# A nanobody against a PepSY domain-containing protein

The target is a PepSY domain-containing protein from an Acidobacteriota bacterium, and the sequence used may be one domain of it. The binding site consists mainly of a helix near the C-terminus and the loop that follows it.

Target sequence: MSARGRTRTAILLGGTAMLLVLTVPAWGRRQEKPPFKYVAGTEVMPEGCGGKLELTQAALVFECPQGSLTVPYNSITKMEYLPQVSKKIRKMKLPWTIKPTSARNRKEGFFTVLYSDQGRTHAIVLETRPNTMRPYLAELNLRTGQIIENRQY

Starting nanobody: QVQLQESGGGLVQPGGSLTLSCAASGYTSGINTVGWFRQAPGKENEGVAAIRLDTGRATYADSVKGRFTISRDNAKDTVYLRMNSLKPEDTAIYYCASATYNRRLNRIEFYWGQGTQVTVSS

Folding the sequences together gives this model.
């Protein structure tokens, strides 16, 4: 029996847009930057709370040490992943607890989800790197039946 | 468990039309959503259109709204992408993909077709 089989496996499927994201067993280390950061929205969540995004069977779930946000796929009305939160969204009159800025980030993008709860529009904005977001884009399109606006320039 | 096969690609002049087909076989009753995606040389894959099979609701990328239509034929287990007013920028390999419920594992799994080339030549 070999105790030395240390394998970091990420499966990237070339030629198709679908990336199989395999969980890396050592995610719990404090040294790693969280993949997603909450930077704006209508929810009760501290600005900059860094965490992970899980796509469950029925919902998009963002978890960070200070809270959890669950967004059912059927409640989602719009999604975008842009280097700047779109002007249309920034001008919306929502009960923002943290307002999205016009700041542009060339290294990271803003994943914005608008959703309806009890007849009211809610929003979350997560900052993440394009390489981190890429495997989520096609999966979210398929899970929600909605096309994410993604014009990265 | 699900196999998807695209067809209908080819060479067309700007302003022309093509209809792509995505034929599904295998466990087709588990398919919840079908989407069309495209990848141009040197560019990342992008979503083009999606249809939910439970509601028939269709959505589109802004770049194709008004020109492309996604539809389904339940009797043939086939999803179509009708592409009108084609532009050179529409040149890409087009893939269909499904979100399919796996009853044994109680989760959604994703299946991709092999792709079909669309070339819009000026």
């Amino acid at each position: 029996m070999s105790a030395r089989g240390r394998t970091r496996t990420a499966i990237l499927l070339g030629g198709t847009a679908m990336l199989l994201v395999l969980t890396v067993p050592a995610w719990g280390r404090r040294q790693e930057k969280p993949p997603f950061k909450y930077v704006a929205g209508t929810e009760v969540m501290p600005e900059g709370c860094g965490g992970k995004l899980e796509l469950t069977q029925a919902a998009l779930v963002f978890e960070c040490p200070q809270g959890s946000l669950t967004v059912p796929y059927n409640s989602i009305t719009k999604m975008e992943y842009l280097p700047q939160v779109s002007k249309k969204i920034r001008k919306m009159k929502l009960p923002w607890t943290i307002k999205p800025t016009s700041a542009r980030n060339r290294k990271e993008g803003f994943f914005t989800v608008l959703y309806s709860d009890q007849g009211r529009t809610h929003a979350i904005v997560l900052e993440t790197r394009p390489n981190t977001m890429r495997p989520y884009l096609a999966e979210l399109n398929l899970r929600t039946g909605q096309i994410i606006e993604n014009r990265q320039y | 468990q699900v196999q998807l096969q695209e067809s209908g690609g080819g060479l067309v002049q700007p302003g022309g039309s093509l209809t792509l087909s995505c034929a599904a076989s295998g466990y087709t009753s588990g398919i919840n959503t079908v989407g069309w995606f495209r990848q141009a040389p040197g560019k990342e894959n992008e979503g083009v259109a999606a249809i939910r099979l439970d509601t028939g609701r269709a959505t589109y990328a802004d770049s194709v709204k008004g020109r492309f239509t996604i539809s389904r034929d339940n009797a043939k287990d086939t999803v179509y992408l009708r592409m009108n007013s084609l532009k050179p920028e529409d040149t890409a390999i087009y893939y269909c993909a499904s979100a399919t419920y796996n009853r044994r594992l109680n989760r959604i799994e994703f299946y991709w077709g092999q792709g079909t080339q669309v070339t819009v030549s000026s």

Residues are numbered sequentially along each chain, without an antibody numbering scheme. All structures and binding outcomes here are predictions, with no measurements behind them. Each round mutates the parent sequence, meaning the best design so far, and is compared with it. Mutations are always in the nanobody.

1. What happens with Arg57 to Lys in CDR2, plus Thr100 to Val and Phe110 to Asp in CDR3? The variant is predicted to bind far worse and has no reliable pose. In the parent sequence, Arg57 and Thr100 make no consistent target contact, while Phe110 lies against the target's Glu139, Leu142 and Arg143. Replacing that ring with a negative charge near Glu139 is a plausible cause, though the mutation is not tested alone.

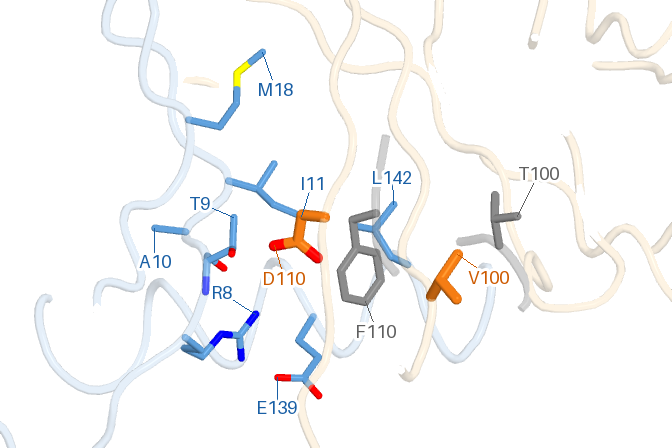
Phe110 to Asp and Thr100 to Val, with old side chains in gray, new ones in orange and target residues, including Glu139 and Leu142, in blue. Here and below, any dashes link polar atoms that lie close in one sampled model; only those that persist from model to model count as bonds in the text.

2. How do Asn32 to Glu and Thr33 to Ile in CDR1 fare with Thr55 to Ser in CDR2? The calculation strongly disfavors them and finds no convincing placement. Of the original residues, only Thr33 steadily engages the target, resting on Leu142 and hydrogen bonding to its backbone.

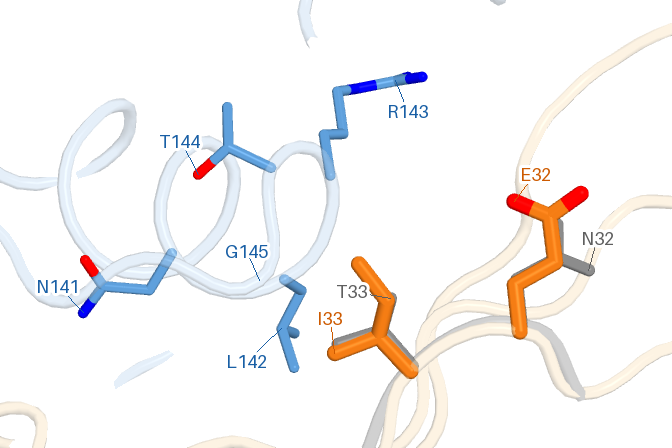
Thr33 to Ile and Asn32 to Glu, overlaid on the parent pose beside target residues Asn141 to Gly145.

3. What does Thr33 to Ile do alone? It too is predicted to bind far worse, with no dependable pose. Isoleucine keeps threonine's branched shape but lacks its hydroxyl, which suggests that the hydrogen bond to the target's Leu142 helps anchor this design.

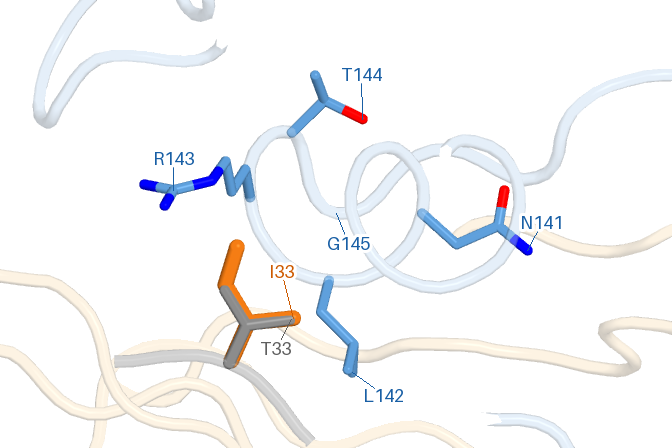
Thr33 to Ile, overlaid on the parent pose near the target's Leu142 and Gly145.

4. What follows from Val34 to Ile in CDR1, with Ser98 to Leu and Tyr101 to His in CDR3? Predicted binding is much worse, and the pose is uncertain. Val34 and Ser98 only graze the target's Leu142, and Tyr101 has no regular partner, so the contacts do not explain the loss.

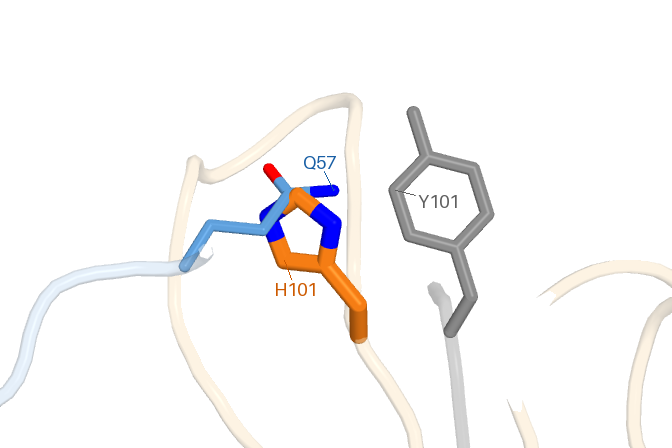
Tyr101 to His, overlaid on the parent pose with the target's Gln57.

5. How does Ile108 to Pro in CDR3 compare? It is heavily disfavored by the calculation, which settles on no trustworthy complex. Ile108 merely brushes the target's Gln57 and Arg143, so proline may act by restricting the shape of the loop.

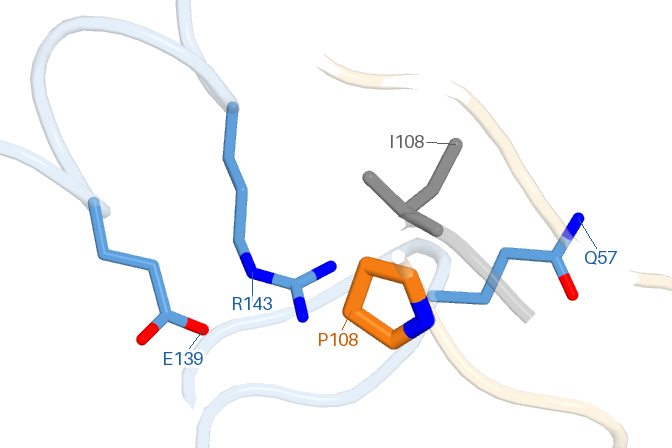
Ile108 to Pro, overlaid on the parent pose near the target's Gln57, Glu139 and Arg143.

6. What is the effect of Thr59 to Asn in CDR2? This variant is predicted to bind better and becomes the parent sequence. Thr59 hydrogen bonds to the backbone of the target's Gly145 and Ile147 and leans on Gln146. Asn59 keeps the Gly145 bond and the Gln146 contact but gives up the Ile147 bond. Its amide may suit this exposed backbone, although the contacts alone do not account for the gain.

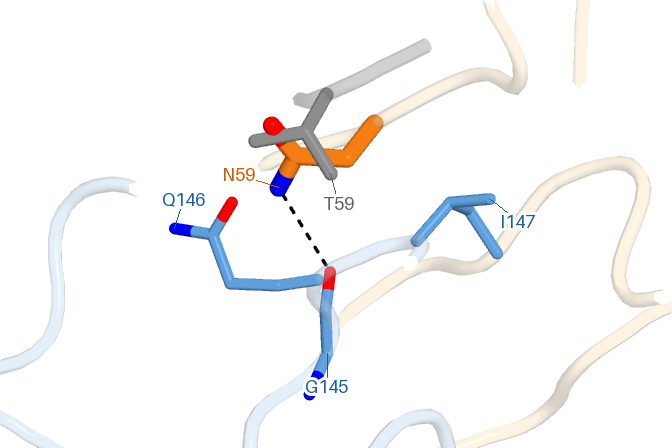
Thr59 to Asn beside the target's Gly145, Gln146 and Ile147.

7. With Asn59 in place, what does Thr33 to Ile do? The calculation strongly disfavors it and yields no reliable pose. As in round 3, the mutation removes the hydroxyl that can bond to the target's Leu142 backbone, and Asn59 apparently does not compensate.

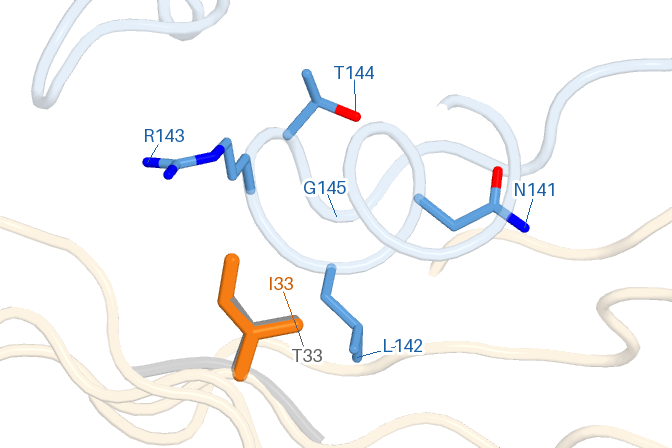
Thr33 to Ile, overlaid on the parent pose along target residues Asn141 to Gly145.

8. And Ile108 to Pro on the same parent sequence? It is predicted to bind far worse. Here Ile108 makes a backbone hydrogen bond to the target's Gln57. Pro108 loses it and sits against Arg143, while the nanobody's Tyr101 now touches and hydrogen bonds to Gln57. Proline has a constrained backbone with no NH, so both rounds testing it alone are consistent with a disturbed CDR3.

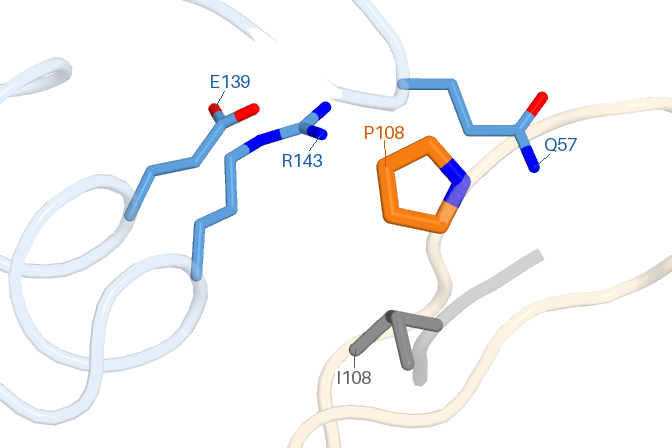
Ile108 to Pro with the target's Gln57, Glu139 and Arg143.

9. What comes of Ser98 to Gly in CDR3? Predicted binding is much worse. Either residue makes only glancing contact with the target's Leu142, and the variant even adds contacts, from Tyr101 to the target's Gln57 and from Ile108 to its Arg143. These do not explain the result, but serine may help hold the loop's shape.

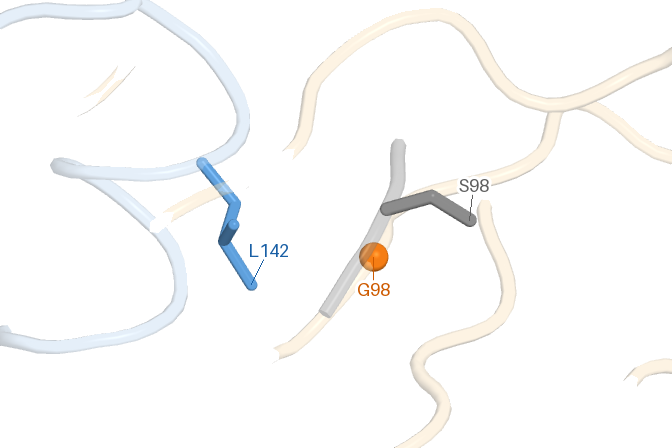
Ser98 to Gly near the target's Leu142.

10. How do Thr33 to Ile, Ala99 to Ser in CDR3 and Ile108 to Pro fare together? The combination is strongly disfavored by the calculation and cannot be placed with confidence. In the parent sequence, Thr33 and Ala99 both touch the target's Leu142, and Ile108 bonds to its Gln57. Ile33 and Pro108 each fare badly alone, so little can be concluded about Ser99.

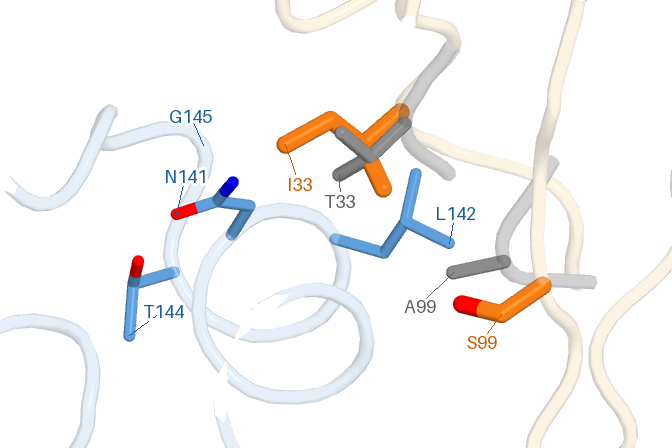
Thr33 to Ile and Ala99 to Ser, overlaid on the parent pose around the target's Leu142 and Gly145.

11. What about Thr33 to Val, Asn59 to Thr and Phe110 to Gly? The variant is predicted to bind far worse, without a credible pose. It removes the hydroxyl near the target's Leu142, reverses round 6 beside Gly145, and strips the aromatic ring from the helix. Any of these could contribute.

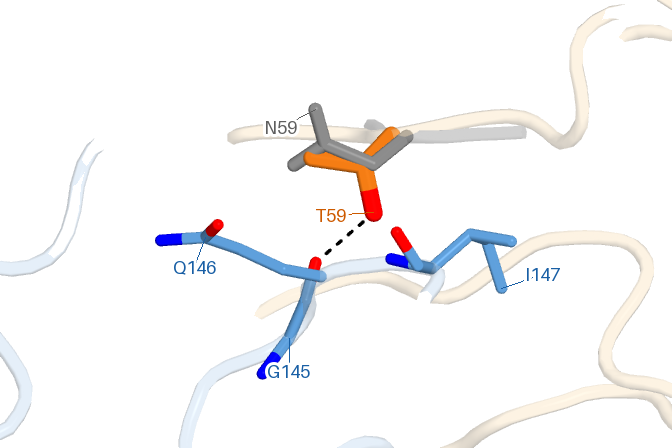
Asn59 to Thr with the target's Gly145, Gln146 and Ile147.

12. What results from Thr33 to Ile, Gly35 to Ala in CDR1 and Ala99 to Ser? The calculation favors this set, and all three mutations enter the parent sequence. Ile33 gives up Thr33's contacts with the target's Leu142 and rests on Gly145, a contact the nanobody's Arg52 loses. Ser99 keeps alanine's packing against Leu142 and adds a hydrogen bond to its backbone. Ala35, like the glycine, hardly reaches Leu142. The anchoring bond seems to pass from position 33 to 99, which could explain why isoleucine is now tolerated. Round 10 also has that pair, but with Pro108 and without Ala35, so no single mutation can take the credit.

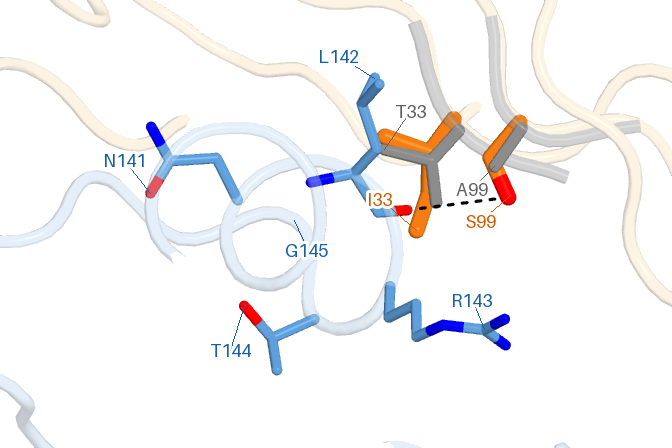
Thr33 to Ile and Ala99 to Ser beside target residues Asn141 to Gly145.

13. Where does Ser98 to Ile lead? It is predicted to bind worse. Position 98 still only skims the target's Leu142, and Ile33 gains a contact with its Thr144, which does not explain the decline. Since glycine is also disfavored, serine's small polar side chain may suit the nanobody's own structure.

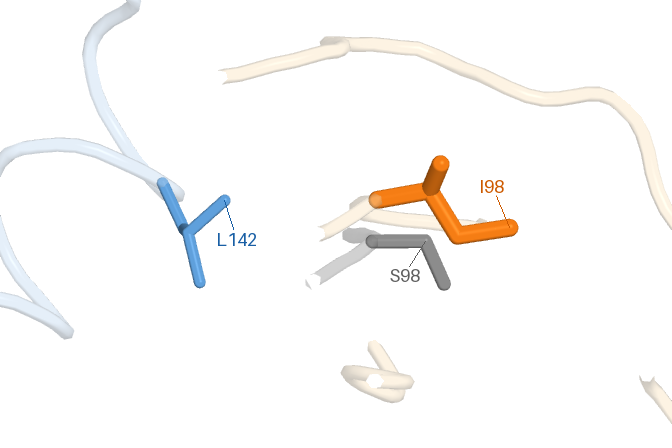
Ser98 to Ile near the target's Leu142.

14. What does Ser99 to Thr change? The calculation disfavors it. Thr99 still packs against the target's Leu142 but loses the hydrogen bond to its backbone. Ile108 also loses its bond to the target's Gln57, while Ile33 picks up Thr144. The extra methyl group may turn the hydroxyl away and shift the loop.

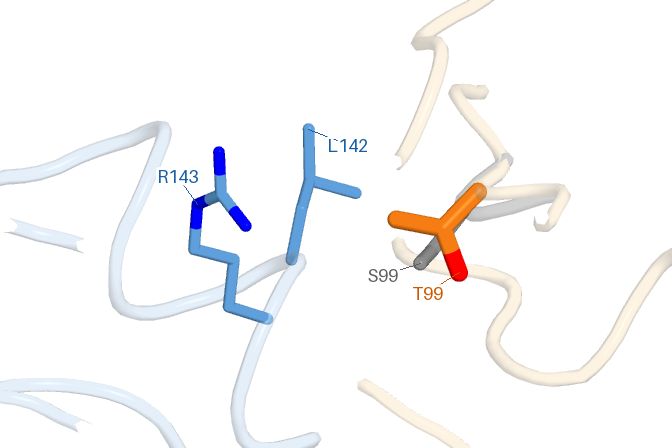
Ser99 to Thr by the target's Leu142 and Arg143, with the parent overlaid on the new pose.

15. How does Ser99 to Trp fare? Predicted binding is far worse, and no reliable pose emerges. Tryptophan removes the hydroxyl that bonds to the target's Leu142 and is probably too bulky for a space that accommodates alanine or serine.

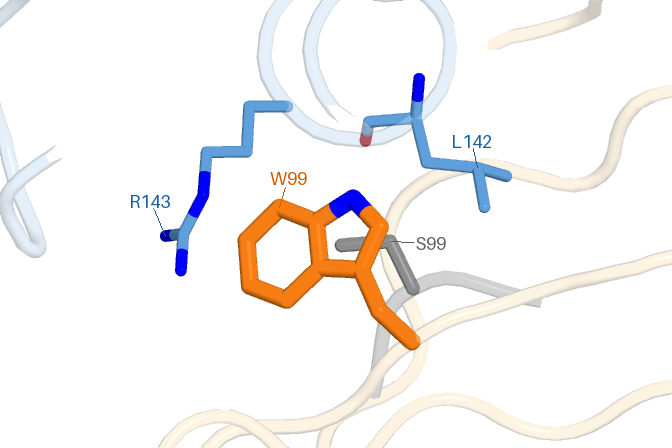
Ser99 to Trp, overlaid on the parent pose by the target's Leu142 and Arg143.

The best design comes from round 12 and carries Thr33 to Ile, Gly35 to Ala, Thr59 to Asn and Ala99 to Ser. It is predicted to bind far better than the starting nanobody, with moderate confidence in the modelled interface.

Final nanobody: QVQLQESGGGLVQPGGSLTLSCAASGYTSGINIVAWFRQAPGKENEGVAAIRLDTGRANYADSVKGRFTISRDNAKDTVYLRMNSLKPEDTAIYYCASSTYNRRLNRIEFYWGQGTQVTVSS

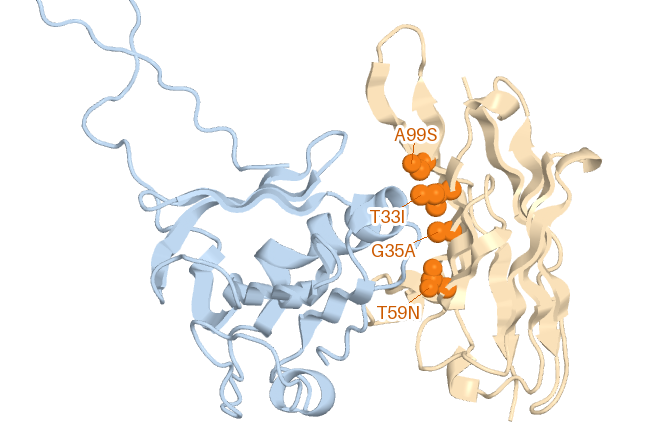
The final complex, with the target in pale blue, the nanobody in pale orange and side chains that differ from the start as orange spheres.

Overall, the predictions favor a binder that covers the target's Leu142 and the neighboring helix with nonpolar side chains. The nanobody's Phe37, Ala97 and Phe110 surround Leu142, and Trp112 rests on the target's Ala138. At the edge, the nanobody's Glu44 forms a salt bridge with the target's Arg134, while its Asp62 sits near the like-charged Glu149. Of these nanobody residues, only Phe110 is mutated, and never alone.

The predictions also favor small polar side chains that reach the target's backbone: Ser99 for Leu142 and Asn59 for Gly145. Ile33 and Ala50 add nonpolar contact at Gly145, but Ile33 is favored only in company with Ala35 and Ser99. Ser98 is best kept, as is Ile108 with its backbone bond to the target's Gln57. The changes to avoid are proline at 108, glycine or isoleucine at 98, branching or bulk at 99, and removing the hydroxyl at 33 with nothing else to bond to the Leu142 backbone.